Side-chain changes in a minibinder against an archaeal tetraphosphatase

The target was the asymmetrical bis(5'-nucleosyl)-tetraphosphatase of a Candidatus Woesearchaeota archaeon. Its site comprised an exposed β-strand edge, a hydrophobic patch on the adjoining sheet, and nearby loop and helix residues, with several lysines around the margin.

Target sequence: MVKQVSSGAIIFNENNERKYLLLLKGKYFEFVKGYIEEGESEKETVKREVGEETGITEMEFVNGFREIYTFAYKWNGKLIFREVILYLIKTKIEQVNISYEHDSFKWLTYQEALNIISFKNMKEILTKANNYLDNSLNKYI

Starting minibinder, 70 residues: DYTATEVVSFIFFALVAAGILRDIVEYVVPVTYRENGVRRRVIITITVDIYDDGDYYNIRHKVKDLDDNQ

Co-folded model of the target and the binder:
């Protein structure tokens, strides 16, 4: 049994209507994530991975959002269990410079993102994030 | 000591090893474990979504504390 812990983020902008950033890796769209390196906090990992995978360096963490999802996959005959700690970050930057690890990116509305995501656990977390933002906006107005 | 997600991983691998892991099925597992020096008695409910002919698994879980009455 091998467990690996990663941290990442749901990234959105509200420059016009709210849009979420999704990155294509193989046949699946995913959020930005990466392994937590020795000596890094979760948020330090998020800042590093977002910068590395998207080129986005201006970001604001949404206070109070921290969610965890888990998945497992087969690699070299082993089953690997992975934990991902997701934050929610806002950016004003729409320009994305994807790394070699991803094939493309899309900025998508909530419904578009929900339709393109394959995995139920990611759909559930996106819904939590979208509802959190809607409730937080009403709270501050 | 363990975190909740470490306990989930142990349950997941036990289900795989026993050959009883099925898509859509809920696994309701009462567990007692220690987290950060505190004993937790919980019910963990696990649902696994199976993709790519068993090469990829999404693992969803809920934790209900048995001793945490309000």
């Amino acid at each position: 049994m091998v467990k690996q812990v990663s941290s990442g983020a749901i990234i959105f902008n509200e420059n016009n209507e709210r849009k979420y950033l999704l990155l294509l890796k193989g046949k699946y769209f995913e959020f930005v994530k990466g392994y937590i390196e020795e000596g890094e906090s979760e948020k330090e990992t998020v800042k590093r991975e977002v910068g590395e995978e998207t080129g986005i360096t201006e970001m604001e963490f949404v206070n109070g959002f921290r969610e965890i999802y888990t998945f497992a996959y087969k690699w070299n005959g082993k089953l690997i269990f992975r934990e991902v700690i997701l934050y929610l970050i806002k950016t004003k930057i729409e320009q994305v410079n994807i790394s070699y690890e991803h094939d493309s990116f899309k900025w998508l509305t909530y419904q578009e993102a929900l339709n393109i995501i394959s995995f139920k656990n990611m759909k559930e977390i996106l819904t939590k994030a979208n509802n959190y933002l809607d409730n937080s906006l009403n709270k501050y107005i | 000591d363990y975190t909740a997600t470490e306990v989930v991983s142990f349950i997941f691998f036990a289900l795989v090893a026993a050959g009883i892991l099925r898509d859509i099925v809920e696994y309701v597992v009462p567990v007692t474990y220690r987290e950060n020096g505190v004993r937790r008695r919980v019910i963990i409910t696990i649902t696994v979504d199976i993709y790519d002919d068993g090469d990829y698994y999404n693992i969803r879980h809920k934790v209900k504390d048995l001793d945490d009455n309000q």

In the starting model, the binder's third strand paired with the backbone of target T70, A72 and K74, while its first helix covered target L79 and F81 and reached target M1 and K3. Its second strand and the following loop faced target K27, Y28, F119 and K120. Below, residues belong to the binder unless marked as the target's.

All structures were computed, and each effect came from comparing predicted interfaces rather than from measurement. Every step was made on, and judged against, the best design so far, called the parent.

Step 1. V8→F with Y51→D was predicted to destabilize the complex severely. In the parent, helix residue V8 rested on target F81, while Y51 in the second strand lay against target F119 and hydrogen-bonded to the backbone of target K120. The variant could not be placed reliably. Crowding at position 8 and loss of the ring at 51 were both plausible causes.

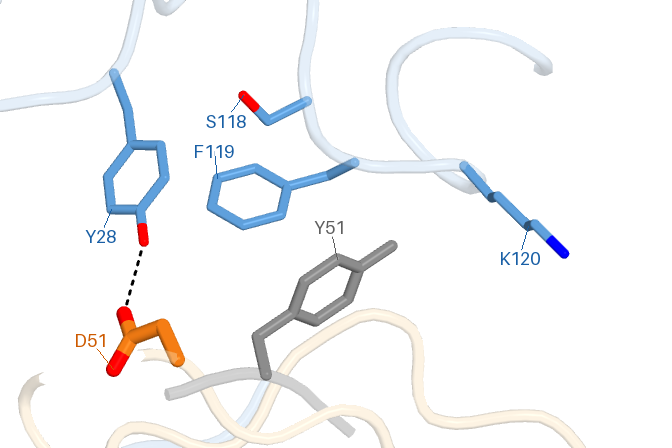
Y51→D near target Y28, F119 and K120, with the old side chain in gray, the new one in orange and target residues in blue. The close-ups each come from a single predicted structure, whose polar contacts are dashed; only those that persist from model to model count as bonds in the text.

Step 2. Y51→F and H61→F were together expected to enhance affinity, and both were carried forward. F51 gave up the hydrogen bond but stayed against target F119, suggesting that the hydroxyl was dispensable. In the third strand, F61 grazed target T70 where histidine had made no steady contact, and Y56 left target Y73. These contacts did not clearly explain the gain.

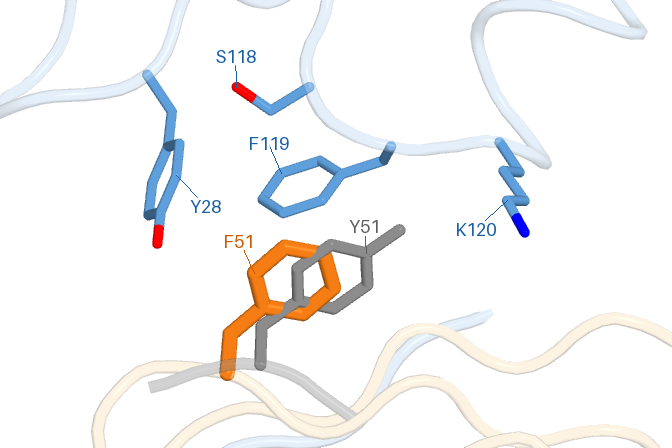
Y51→F beside target Y28, S118, F119 and K120.

Step 3. For F12→M, a large reduction in affinity was expected. The phenylalanine had reached from the helix onto target A72 and L79, whereas methionine only brushed target L79 and F81. T5 also lost its hydrogen bond to target E83, and new packing elsewhere did not compensate. A flexible chain probably filled this hydrophobic patch less well than a broad, rigid ring.

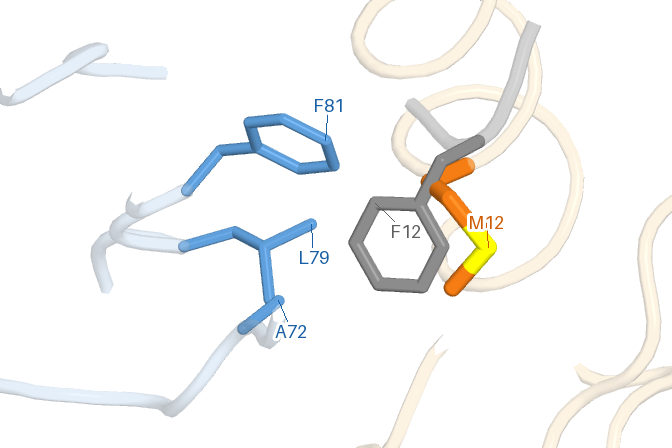
F12→M with target A72, L79 and F81.

Step 4. Combining F10→L with Y56→H was predicted to destabilize the complex markedly. Helix position 10 kept its contact with target M1, but third-strand position 56 exchanged target F71 and F119 for target Y73. D52 also lost its polar bonds to target K27 and Y28. The smaller, more polar histidine seemed the likelier cause, although it was not tested alone.

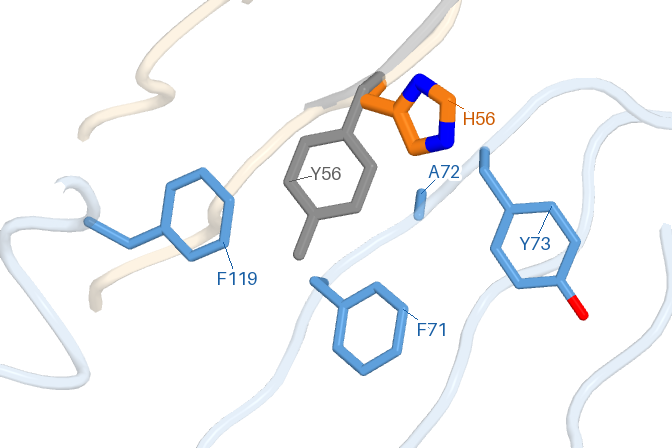
Y56→H among target F71, Y73 and F119.

Step 5. D55→E and Y57→R were expected to reduce affinity sharply. Both original residues belonged to the strand pairing, D55 with target K74 and Y57 with target A72, and the tyrosine also covered target A72 and L79. No dependable binding arrangement emerged. Placing a charge on that nonpolar surface may have unsettled the pairing.

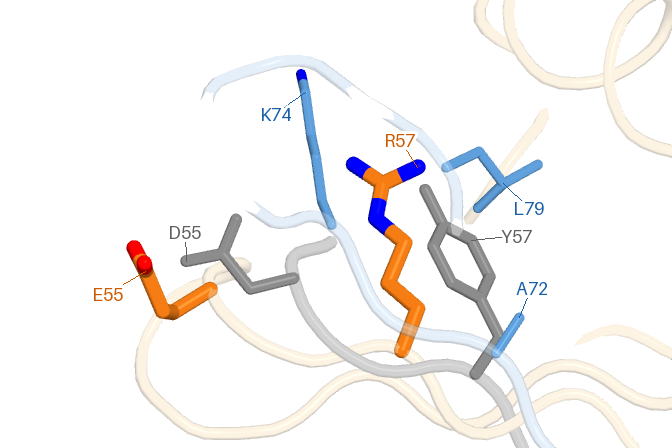
Y57→R and D55→E alongside target A72, K74 and L79.

Step 6. Strong destabilization of the complex was predicted for S9→I with F13→L. On the helix, I9 added target K3 to the serine's contacts with target M1 and F81, while position 13 shifted from target M1 to target F81. However, V8, F12 and V16 lost their respective contacts with target F81, A72 and L79, suggesting that the helix no longer sat as closely on the sheet.

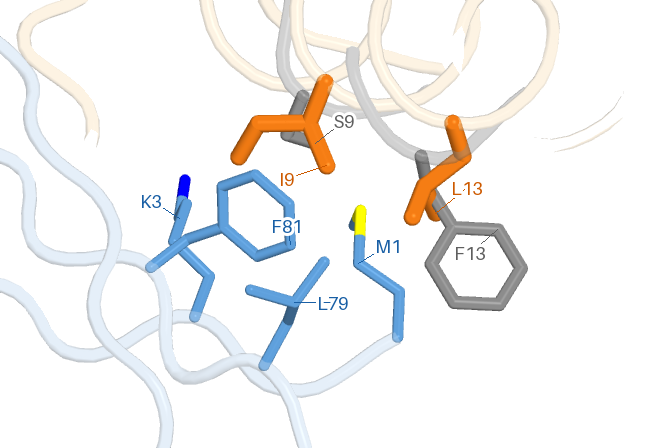
S9→I and F13→L with target M1, K3, L79 and F81.

Step 7. The pair D52→Y and N58→K was expected to reduce affinity greatly. Loop residue D52 had formed a salt bridge with target K27 and a hydrogen bond with target Y28, and third-strand N58 had hydrogen-bonded to target N121. The variant's placement was uncertain. Removing an acid and adding a base probably suited this lysine-bearing region poorly.

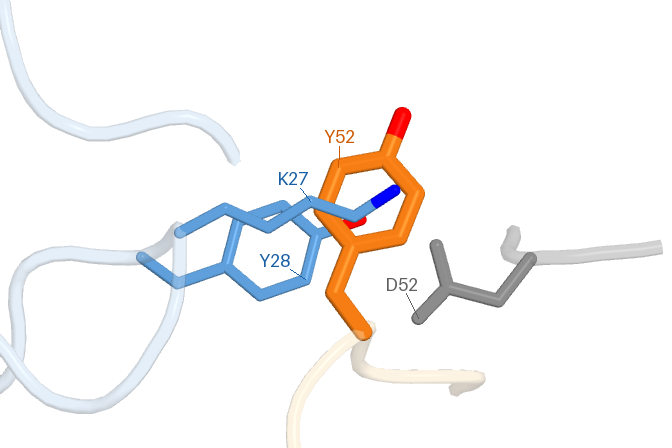
D52→Y, overlaid on the parent's pose, near target K27 and Y28.

Step 8. D49→N together with F51→Q was predicted to destabilize the complex. In the second strand, position 49 remained in marginal contact with target K120. Q51 still touched target F119 and added hydrogen bonds to the backbone of target S118 and K120, while N58 lost its bond to target N121. The new polar contacts may not have repaid the cost of desolvating an amide in place of a ring.

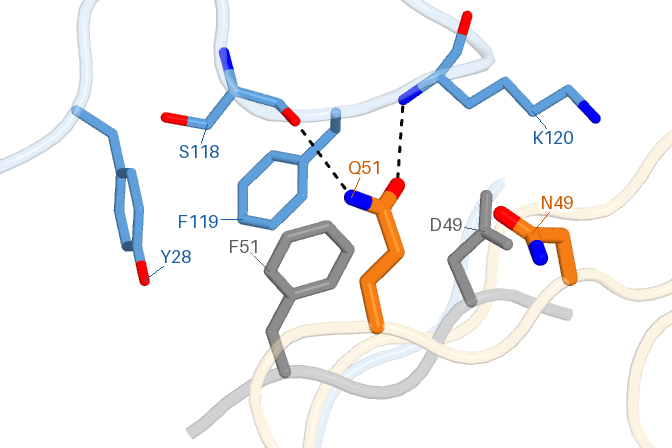
F51→Q and D49→N near target S118, F119 and K120.

Step 9. With G54→T and R60→K, expected affinity was much reduced. The backbone of loop residue G54 had hydrogen-bonded to target K74, and third-strand R60 had lain against target K120 and N121. The model gave no trustworthy placement. Glycine can adopt turn geometries that threonine resists, so loop strain was a possible cause, though the lysine could not be excluded.

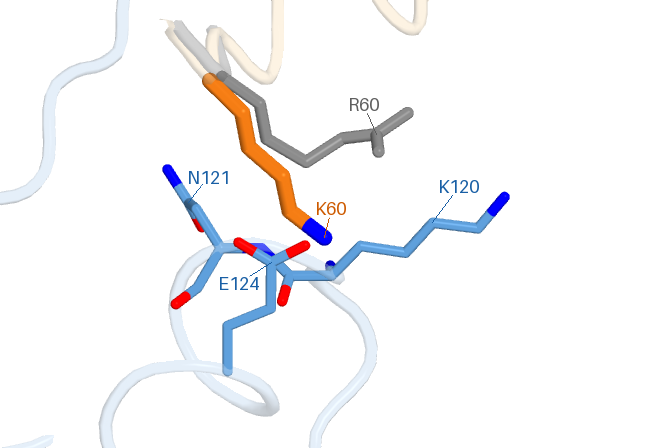
R60→K, overlaid on the parent's pose, with target K120, N121 and E124.

Step 10. The single change E6→D was predicted to stabilize the complex and entered the parent. The glutamate's initial salt bridge to target K3 had by now given way to packing alone. Aspartate restored the bridge, and F13 gained contact with target V2. The shorter side chain apparently held its charge in a better position on the helix.

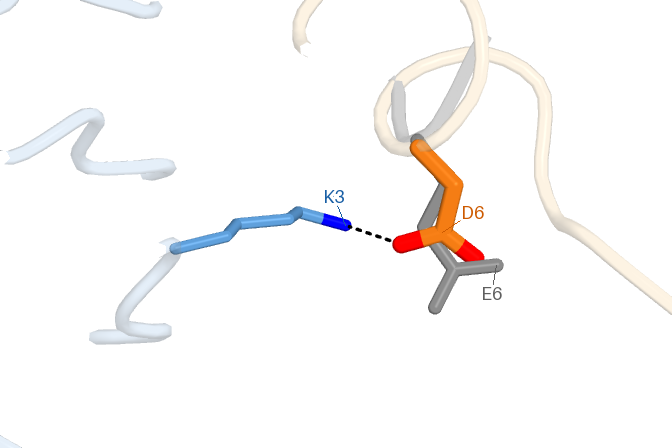
E6→D beside target K3.

Step 11. Y56→L left expected affinity essentially unchanged, and tyrosine was retained. Leucine preserved the contact with target F119 while trading target F71 for target Y28. Considered with step 4, this suggested that hydrophobic contact with target F119 mattered more here than an aromatic ring.

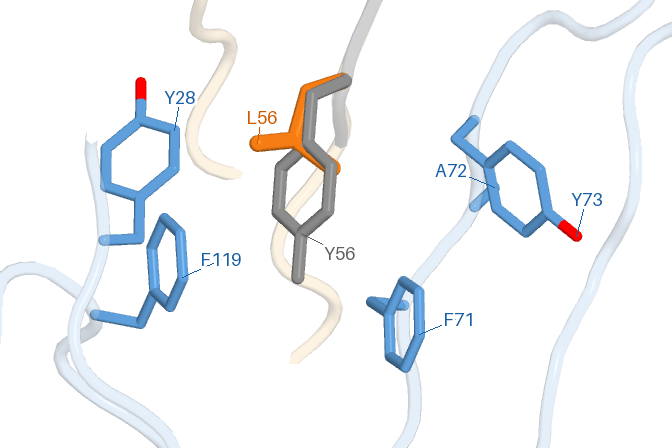
Y56→L among target Y28, F71 and F119.

Step 12. S9→V was predicted to destabilize the complex greatly. Serine had touched only target F81 in this parent, whereas valine also reached target M1 and K3. Meanwhile, T5 lost its hydrogen bond to target K3, and F13 left target V2. As with isoleucine in step 6, a β-branched residue seemed to gain contacts at its neighbours' expense.

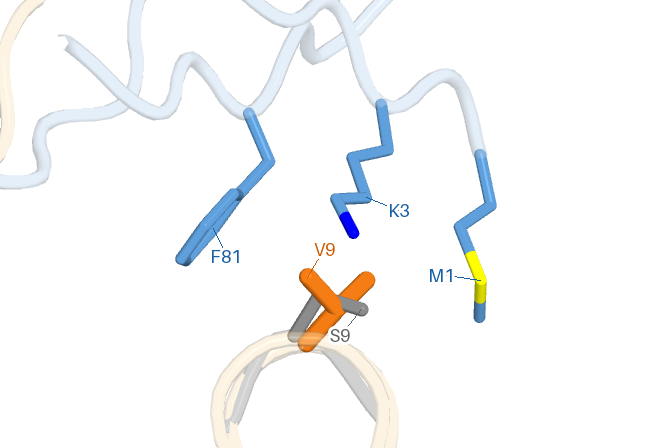
S9→V with target M1, K3 and F81.

Step 13. Reduced affinity was expected from D52→E with R60→H. The longer acid kept its polar bonds to target K27 and Y28 but no longer packed against that tyrosine. H60 hydrogen-bonded to the backbone of target N121 and removed a like-charge approach to target K120, yet lacked arginine's salt bridge to target E124. Either loss could have been responsible.

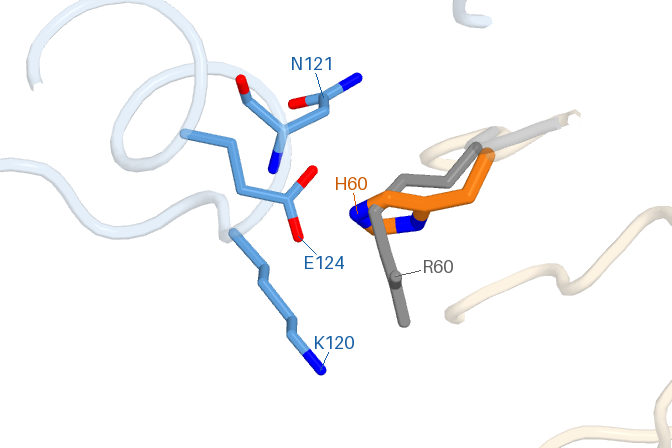
R60→H near target K120, N121 and E124.

Step 14. D52→N and F61→L were predicted to destabilize the complex severely. Asparagine, similar in shape to aspartate but neutral, lost the salt bridge to target K27 and the hydrogen bond to target Y28, which it now scarcely reached. Position 61 grazed target T70 as before, making the missing charge the more likely explanation.

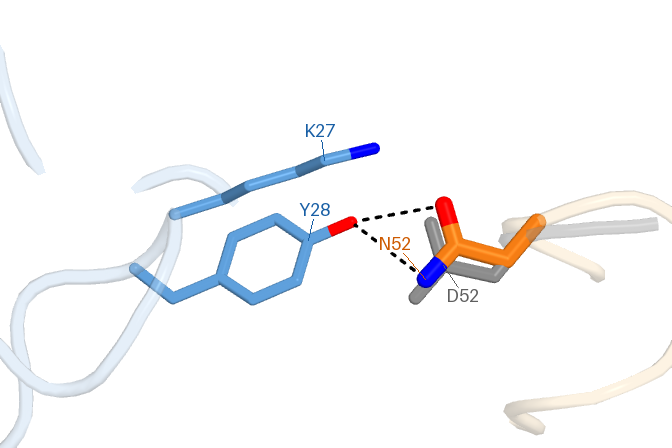
D52→N beside target K27 and Y28.

Step 15. I24→G with N58→E was expected to enhance affinity, and the variant became the parent. Position 24, in the first strand, made no steady target contact in either form. E58 replaced asparagine's hydrogen bond to target N121 with bonds to the backbone of target K120 and N121, and D49 gained a salt bridge to target K120. A carboxylate suits the free backbone NH groups at the start of a helix, which may explain the gain, although the changes were not separated.

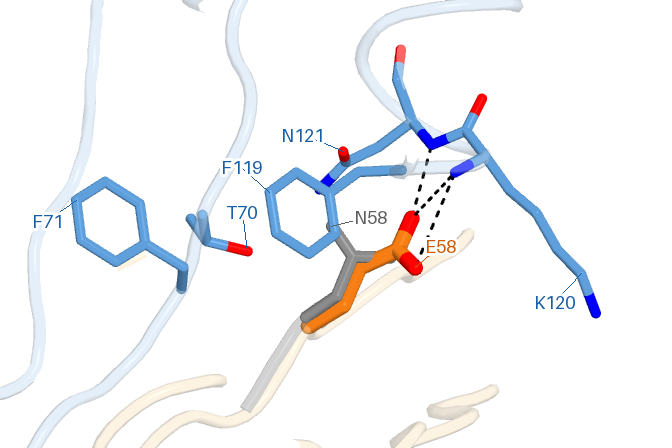
N58→E with target F119, K120 and N121.

Step 16. Introducing D6→G and F51→L was predicted to destabilize the complex. Glycine removed the salt bridge to target K3, and T5 lost its hydrogen bond to the same lysine. L51 still met target F119, although D52 no longer packed against target Y28. The lost charge, glycine's low helix propensity and the smaller residue at 51 could each have contributed.

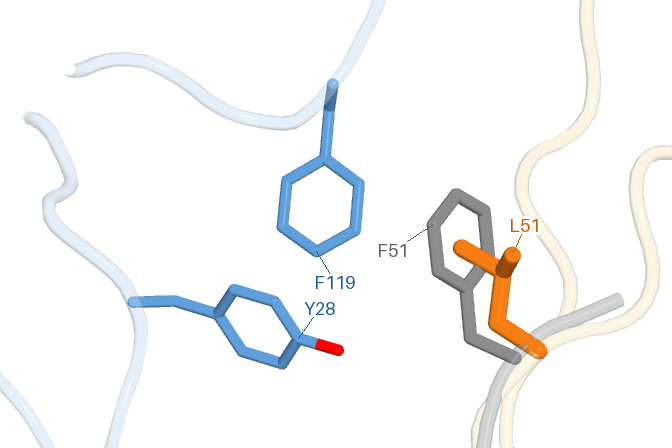
F51→L near target Y28 and F119.

Step 17. For T5→L with F13→L, a steep reduction in affinity was expected. L5 lay against target F81 and E83 but could not reproduce threonine's hydrogen bonds to target K3 and E83. F13 had spanned target M1, V2, L79 and F81, whereas L13 merely skimmed target L79. V8 and V16 also lost contacts, as in step 6, consistent with F13 helping to seat the helix.

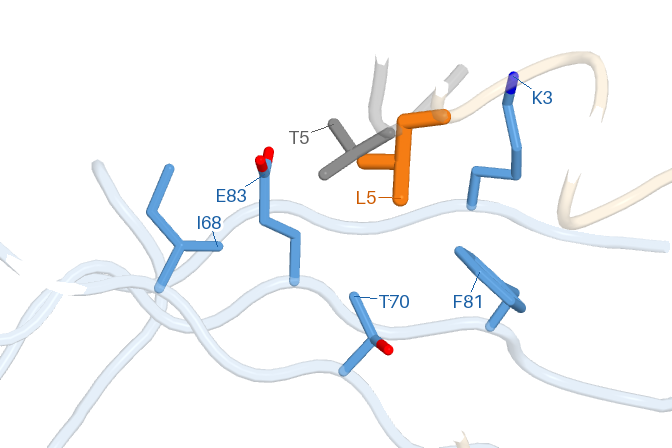
T5→L among target K3, F81 and E83.

The best design was the product of step 15, carrying E6→D, I24→G, Y51→F, N58→E and H61→F. Together these were predicted to stabilize the complex greatly relative to the start, and the interface was modelled with confidence.

Final sequence: DYTATDVVSFIFFALVAAGILRDGVEYVVPVTYRENGVRRRVIITITVDIFDDGDYYEIRFKVKDLDDNQ

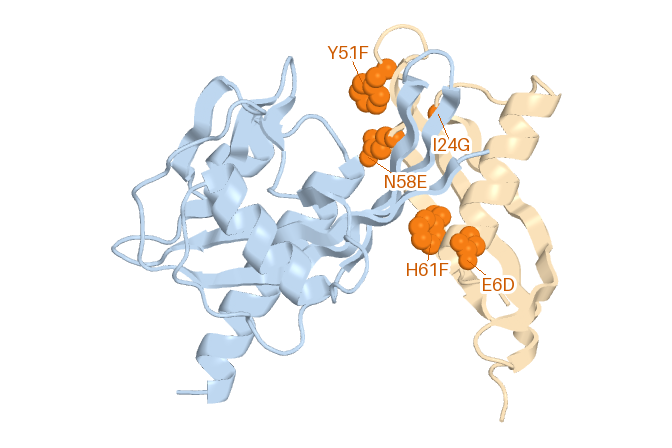
The whole final complex, with the target in pale blue, the binder in pale orange and side chains that differ from the start as orange spheres.

Overall, the predictions favored a binder strand paired along target T70 to K74, with Y57 and I59 supplying hydrophobic cover, beside a helix seated on target L79 and F81. On that helix they favored phenylalanine at 12, a small serine at 9 and aspartate at 6 facing target K3. Strand position 56 accepted either tyrosine or leucine. Paired changes gave less direct support for a hydrogen-bonding threonine at 5, phenylalanine at 13 and 51, glycine at 54 and arginine at 60. They likewise pointed to aspartate at 52 for target K27 and Y28, and glutamate at 58 for the backbone of target K120 and N121.

The predictions disfavored β-branched residues at 9, replacement of the rings over target L79, and variants that removed the acids at 6 and 52 or put lysine at 58. Added contacts did not by themselves raise expected affinity, particularly when neighbouring residues lost theirs.